# Minibinder design against a YabP family protein

A binder for this site on a YabP family protein from Eubacteriales has to meet an exposed strand edge, whose backbone offers hydrogen bonds, and a surface where nonpolar and aromatic side chains lie among charges of both signs. All structures and binding outcomes here were computed from models, and none was measured.

Target sequence: MRRMERLAEQLKLPKDTVLGAVIVTAIGNHEVCIENFRGILEYNDCCLKLQIRDGRLCICGKRLRIVCYNYEELKLTGCIESICYE

Starting binder, 92 residues: GESPSLSFKYDEKNDESVITIRFASEKAAKKFVDALSELIELDAELFLEIDGNIIRISNDGIKKLLKVFGLPPGQSFVVALILQELLDELQQ

Predicted complex (target, then binder):
């Protein structure tokens, strides 16, 4: 239980609100911060697909990892190869 | 490769999620099951579908794990993140 509590405390739940346009902030090809997403459709080490106001956002690459997930933002690290709107 | 891979997918049509973890071997999958059982203090096989080196967690398994983790019903993706953290710890 204490280990599970620590893991859960590291992961803050996103706020369920009406959101504006998605905001994508990239730092080189190694880190992307996403704000104003509406849900997670797919996640693995090669792909992150998000529901957003105006459709879907697909981020593809290698060794992808979500390192921050809370009501303000999702932060993705790895080798980012593409950021596509669908 | 040798590292396990976790996949999360959400089916919008049916409002269902599934988590799949592919391990390099059956031994690695067993190690994960044992670690998860220790973490939740329950028999993890109650929540998992095990096929050799592949572990699948159905929407029903995810709903049960949400209760075990004390998470609201809409937070299936958080279950995936918790499991990924456990996988990363086992790789150290």
């Amino acid at each position: 239980m204490r280990r599970m509590e620590r893991l859960a405390e590291q992961l803050k739940l996103p706020k369920d609100t009406v959101l504006g346009a998605v905001i994508v902030t990239a730092i080189g090809n190694h880190e992307v911060c996403i704000e104003n997403f509406r849900g997670i459709l797919e996640y693995n080490d090669c792909c992150l697909k998000l529901q957003i106001r105006d459709g879907r956002l697909c981020i593809c690459g290698k060794r992808l990892r979500i390192v921050c997930y809370n009501y303000e933002e999702l932060k993705l690290t790895g080798c980012i190869e593409s950021i596509c709107y669908e | 490769g040798e590292s396990p891979s976790l996949s999360f997918k959400y089916d919008e049509k049916n409002d269902e999620s599934v988590i799949t973890i592919r391990f390099a071997s059956e031994k690695a999958a067993k190690k994960f099951v044992d670690a998860l059982s220790e973490l939740i203090e329950l028999d993890a096989e109650l929540f998992l579908e095990i096929d050799g080196n592949i572990i699948r967690i159905s929407n029903d398994g995810i709903k049960k794990l949400l209760k075990v983790f004390g998470l609201p019903p809409g937070q299936s993706f958080v279950v995936a993140l918790i499991l990924q953290e456990l996988l990363d710890e086992l790789q150290q």

In the starting model, binder strand 1 paired with the target backbone at L41 and Y43. Binder helix 3 covered the target's I40, Y43, I66 and Y69 and reached its R65. A script chose the replacements, all in the binder, and made each variant from the running best, initially the starting design.

Variant 1. K9E, V68F and V78I replaced a strand 1 lysine resting against target E42, a helix 2 valine with no lasting target contact, and a helix 3 valine against target Y69. The predicted outcome was a greatly destabilized complex. E9 only grazed target V67, I78 lay against target Y43, and F68 made no contact. Putting an acid beside target E42 may have been costly, though the replacements were not tested separately.

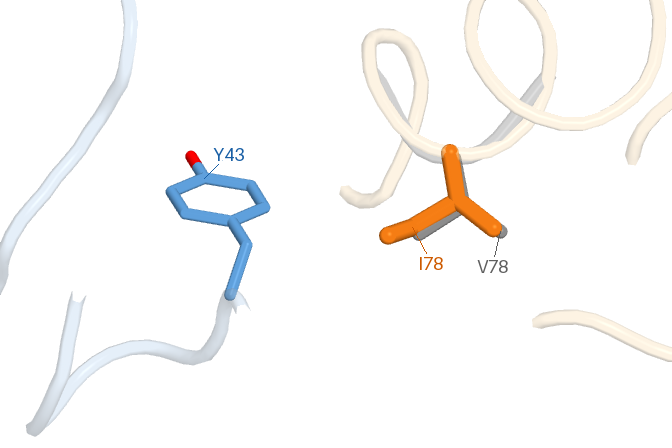
V78I near target Y43, with the earlier binder laid onto the new pose; close-ups show old side chains in gray, new ones in orange and target residues in blue. These views use one predicted model apiece and draw its polar contacts as dashes; the description keeps to bonds found in a majority of the models.

Variant 2. Y10F and E85K changed a strand 1 tyrosine that touched target L41 and hydrogen-bonded to its backbone, and a helix 3 glutamate free of the target. Predicted binding was about level with the running best. F10 kept both interactions, suggesting that the hydroxyl was dispensable, and K85 stayed clear. Neither was retained.

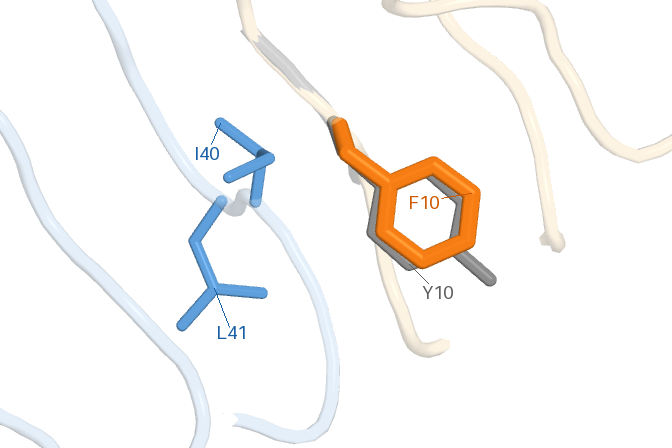
Y10F with target I40 and L41.

Variant 3. S5K, F77I and E85Q were combined. S5 had brushed target D45, F77 in helix 3 had nestled among target I40, Y43, I66 and Y69, and E85 had no partner. There was reason to expect binding neither stronger nor weaker, and the running best stood. K5 formed a salt bridge with D45, I77 lost I66 but kept the rest, and Q85 touched nothing. Either these changes offset each other or each mattered little.

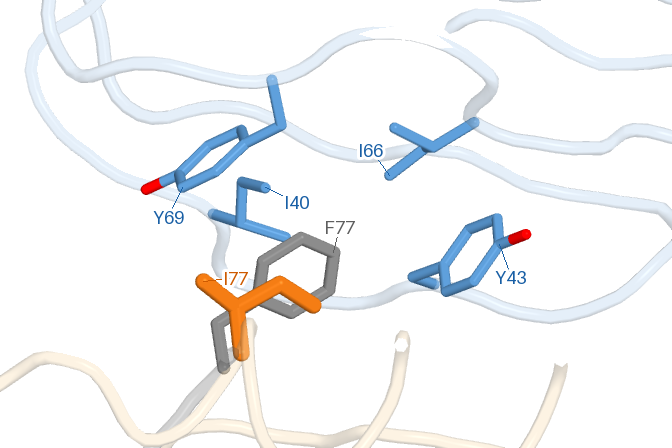
F77I among target I40, Y43, I66 and Y69.

Variant 4. L6I and L39V altered a strand 1 leucine that skimmed target Y43, N44 and D45, and a helix 1 leucine without steady contact. Adding them made little difference to predicted binding, and they were dropped. I6 remained peripheral. V39 met target M4 and formed a backbone hydrogen bond with target M1, while binder Q84 gained a hydrogen bond to Y43. The extra contacts brought no evident benefit.

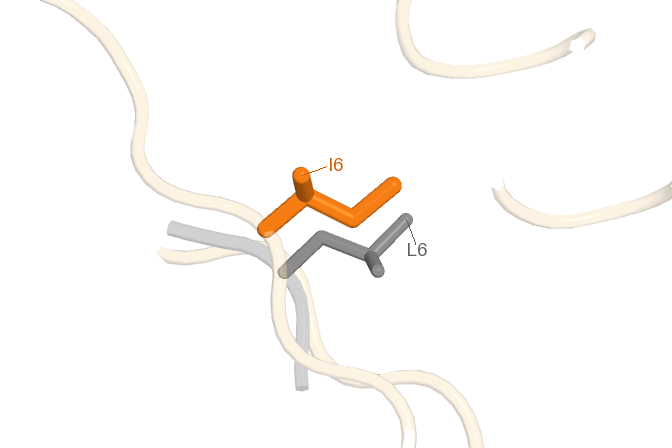
L6I, with no target residue close enough to draw.

Variant 5. L71Q replaced a noncontacting loop leucine, and F77Y added a hydroxyl to the ring seated among target I40, Y43, I66 and Y69. The modeled complex suggested looser binding. Y77 touched target G39, I40 and Y69 and hydrogen-bonded to Y69, but left Y43 and I66. Q71 grazed target A8. Binder K9 lost target E42, while binder F8 and I82 gained target L41 and L11, respectively. The hydroxyl may have drawn the ring out of its nonpolar seat.

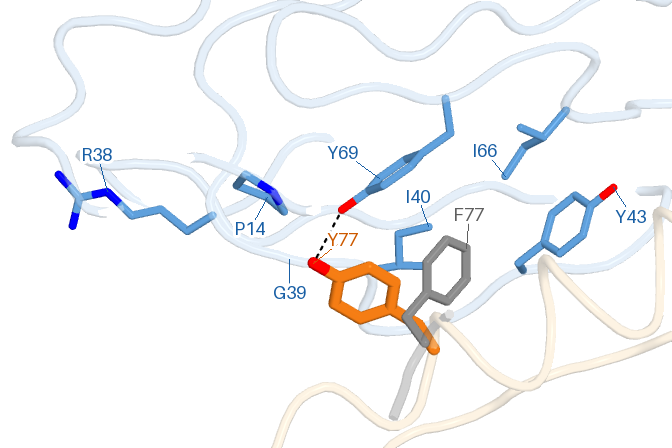
F77Y with nearby target residues, including G39, I40, Y43, I66 and Y69.

Variant 6. K9P, V68A and E85D replaced the lysine against target E42 and two residues outside the interface. Given these, the model expected greatly diminished binding. It could not place the binder reliably, so new contacts could not be read. Proline lacks a backbone NH and fits poorly within a strand, so it plausibly disrupted the pairing segment.

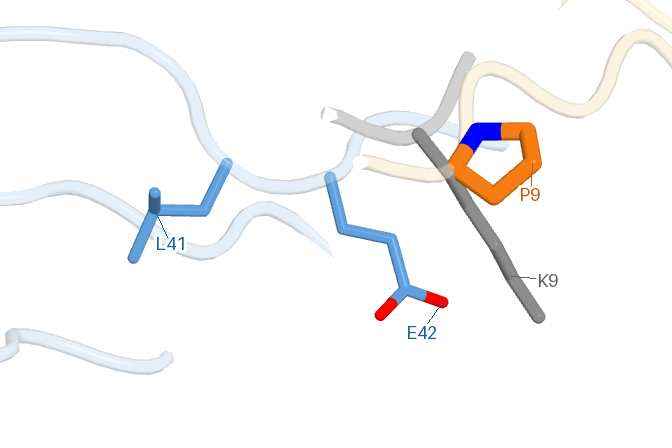
K9P near target L41 and E42, with the variant laid onto the earlier pose.

Variant 7. L71I and Q84Y changed the noncontacting loop leucine and a helix 3 glutamine lying along target R65. The pair was predicted to destabilize the complex. Y84 kept R65 and also reached target Y43, while I71 made no contact. The contacts did not explain the loss.

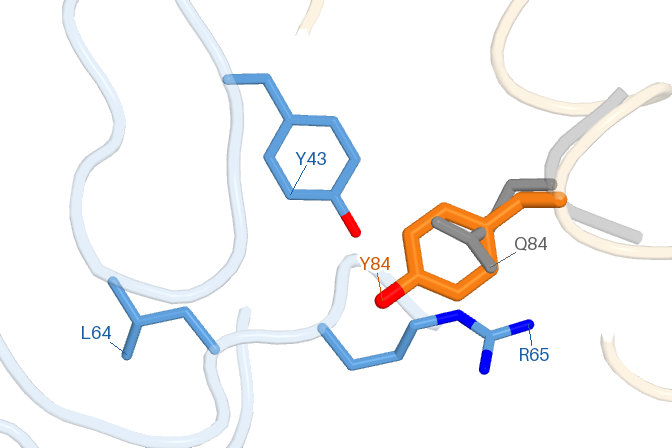
Q84Y with target Y43, L64 and R65.

Variant 8. I82D, L86M and D88N all fell in helix 3, where only D88 of the three had engaged the target, through a salt bridge with R65. The prediction was a large regression from the running best. The binder shifted, N88 merely brushed target K12, and D82 and M86 made no contact. Losing the bridge probably hurt, and a charge in place of I82 may also have unsettled the binder's fold.

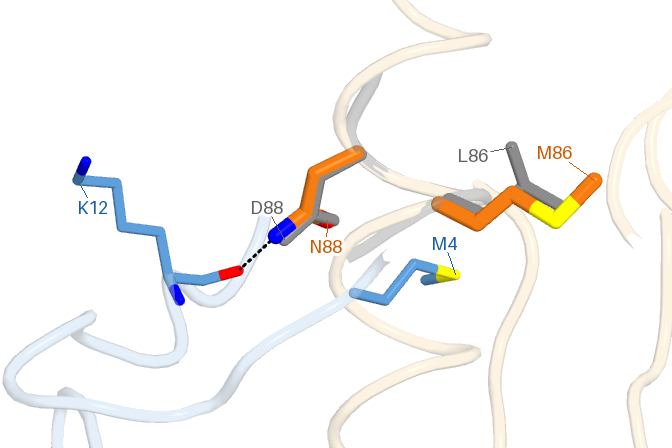
D88N and L86M with target M4 and K12, the earlier binder laid onto the new pose.

Variant 9. L6T, F8Q and Q75L replaced the peripheral strand leucine, a phenylalanine that touched target I40 and paired with the Y43 backbone, and a loop glutamine without contacts. There was reason to expect much weaker binding. No dependable binding arrangement emerged. Making two nonpolar strand residues polar may have removed the packing that supported strand 1.

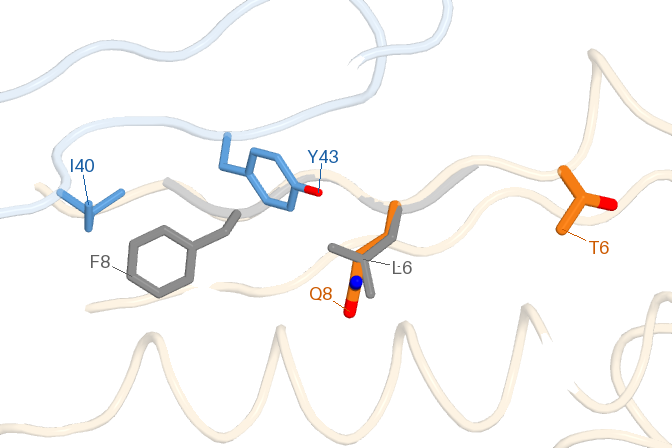
F8Q and L6T near target I40 and Y43, with the variant laid onto the earlier pose.

Variant 10. G1S and Q75E changed the binder's first residue and the loop glutamine, neither in steady contact with the target. Adding them was predicted to tighten binding, and this variant became the running best. S1 and E75 also lacked steady contacts, so the interface did not explain the gain, and neither could be credited alone.

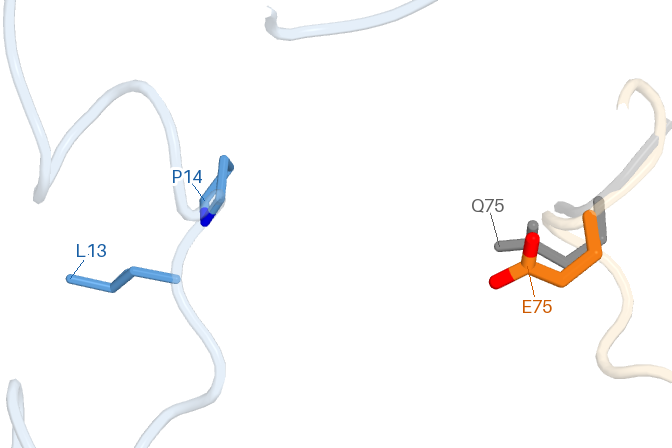
Q75E near target L13 and P14.

Variant 11. D34N and F77I replaced a noncontacting helix 1 aspartate and the ring among target I40, Y43, I66 and Y69. The modeled complex suggested essentially unchanged binding, and neither was kept. I77 again lost only I66, binder L81 gained target Y43, and N34 stayed clear. As in variant 3, a smaller nonpolar side chain seemed adequate at position 77.

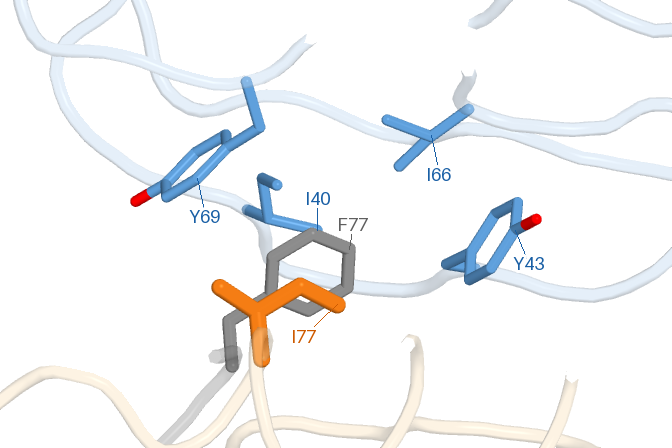
F77I with target I40, Y43, I66 and Y69.

Variant 12. S7D and Q84N changed a strand 1 serine that skimmed target Y43 and N44, and the glutamine along target R65. The model expected sharply diminished binding. D7 touched and hydrogen-bonded to N44 but sat close to target E42. N84 stayed against R65, with a hydrogen bond involving backbone. Repulsion between the two acids may have outweighed the new bonds.

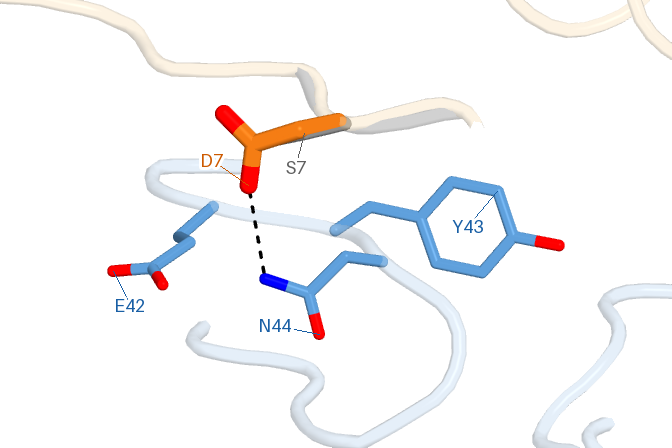
S7D with target E42, Y43 and N44, the earlier binder laid onto the new pose.

Variant 13. K9L and Q84R replaced the residues resting against target E42 and R65, respectively. The predicted stability of the complex was about the same, so the running best remained. L9 still touched E42, suggesting that a positive charge was not essential there. R84 lay against the like-charged R65 but formed a salt bridge with target D45, perhaps offsetting the repulsion. Binder E12 gained a hydrogen bond to target Q51.

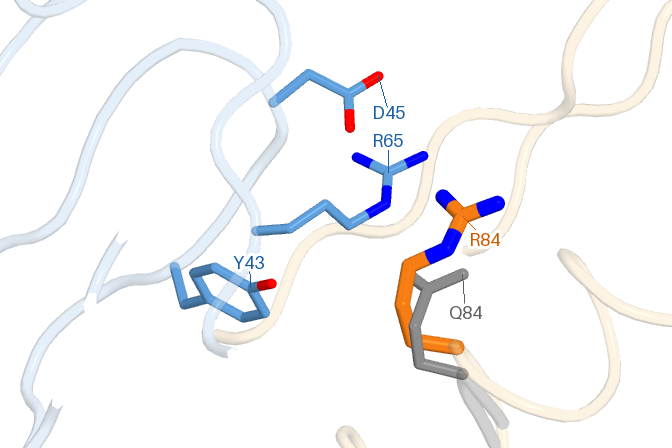
Q84R with target Y43, D45 and R65.

Variant 14. Y10Q, E12P and F77L were combined. Y10 and E12 had both touched target L41, E12 had formed a salt bridge with target R56, and F77 had occupied the nonpolar patch. Predicted binding fell far behind the running best. Q10 kept the backbone bond but lost its packing with L41, while P12 kept L41 but lost the bridge. L77 preserved the phenylalanine's contacts, and binder F8 and L81 gained packing with target Y43. The losses at positions 10 and 12 were therefore the likelier cause.

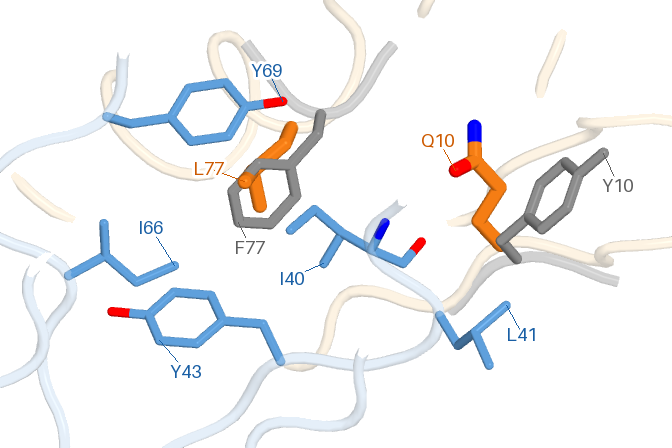
F77L and Y10Q with target I40, L41, Y43, I66 and Y69.

Variant 15. L6I, F77Y and L81F changed the peripheral leucine, the ring in the nonpolar patch, and a helix 3 leucine then touching target I66 and Y69. There was reason to expect far weaker binding. I6 stayed peripheral and F81 added target I40, but Y77 retained only I40. Two enlarged side chains a helical turn apart may have competed for the same surface.

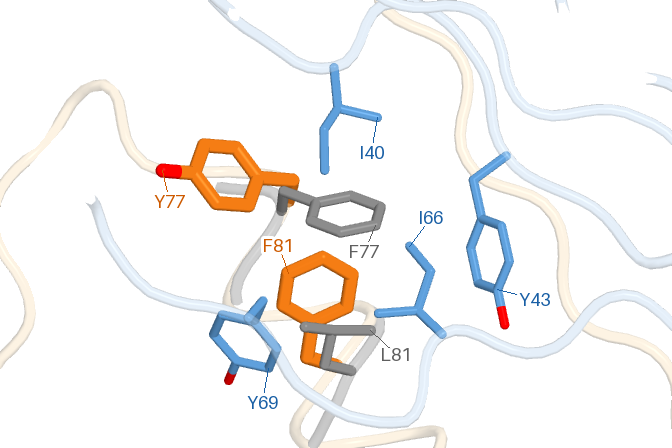
L81F and F77Y with target I40, Y43, I66 and Y69.

Variant 16. K9L, F77Y and Q84K replaced the residues against target E42, the nonpolar patch and R65, respectively. Adding them was predicted to weaken binding greatly. L9 kept E42, but Y77 again hydrogen-bonded to Y69 and left Y43 and I66. K84 approached R65 without the compensating bridge that arginine had made. Both changes probably hurt, despite new contacts of binder L81 with target Y43 and binder E89 with target R3.

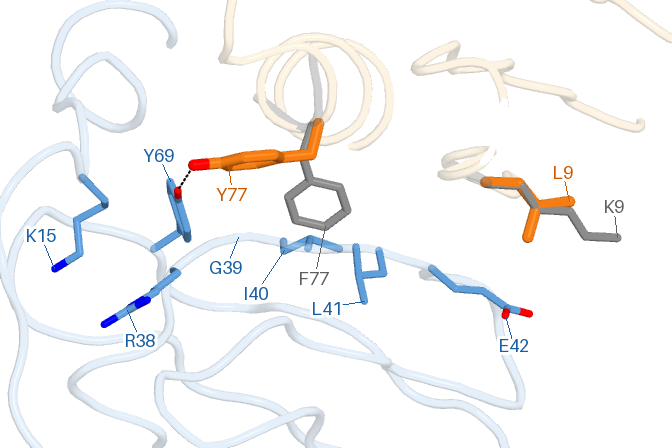
F77Y and K9L with target residues including I40, E42 and Y69, the earlier binder laid onto the new pose.

Variant 17. S3L, K31E and L42E changed two binder loop residues and a helix 1 lysine, none in steady contact with the target. The modeled complex suggested tighter binding, and all three joined G1S and Q75E in the running best. The new side chains made no lasting contacts either, but binder S1 now hydrogen-bonded to target D45. That bond or the binder's more negative charge may have helped, though the cause was not isolated.

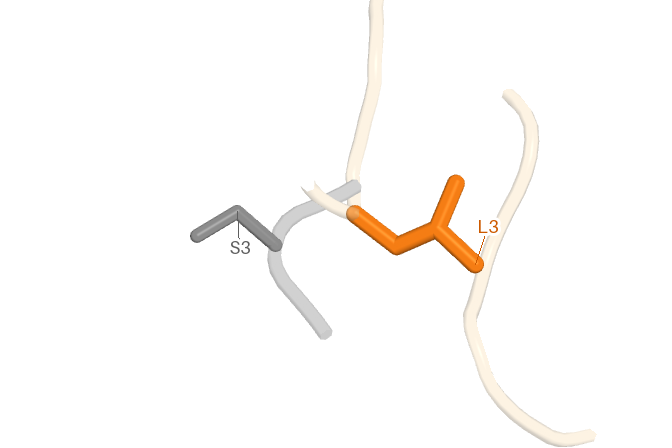
S3L, with no target residue close enough to draw.

Variant 18. F8Y, F77H and D88P replaced the strand ring against target I40, the ring in the nonpolar patch, and the aspartate paired with target R65. The model expected greatly diminished binding. The binder moved, although Y8 kept its contacts. H77 hydrogen-bonded to Y69 but left Y43 and I66, and P88 lost R65. Binder S7 gained packing with target N44, and binder L81 and Q84 reached Y43. A polar ring, a lost salt bridge and a helix-breaking proline could each have contributed.

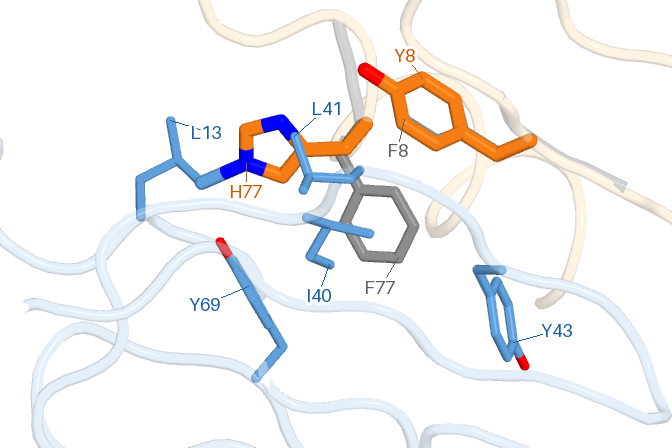
F77H and F8Y with target L13, I40, L41, Y43 and Y69, the earlier binder laid onto the new pose.

The best design overall was variant 17, carrying G1S, S3L, K31E, L42E and Q75E. Its interface was modeled with confidence, and it was predicted to bind far better than the start.

Final binder: SELPSLSFKYDEKNDESVITIRFASEKAAKEFVDALSELIEEDAELFLEIDGNIIRISNDGIKKLLKVFGLPPGESFVVALILQELLDELQQ

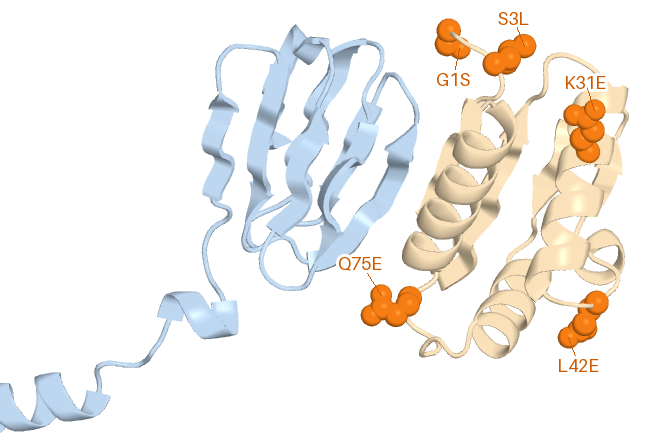
The final complex, with the target in pale blue, the binder in pale orange and side chains differing from the start as orange spheres.

The predictions favored keeping the original interface, since both gains came from replacements outside it. In binder strand 1, they favored aromatic residues at 8 and 10 against target I40 and L41, with backbone pairing to Y43 and L41. Lysine or leucine served at 9, and E12 supplied a salt bridge to target R56. In helix 3, they favored a nonpolar residue at 77, phenylalanine or isoleucine, with V78 and L81 against target Y69. Q84 and an acid at 88 met target R65, and arginine was also tolerated at 84.

The predictions disfavored variants with acids near target E42, polar rings at 77, glutamine at 8 or 10, prolines at interface positions, or a lost salt bridge to R56 or R65. Added hydrogen bonds often failed to compensate. Because replacements were always tested together, these preferences remained inferences.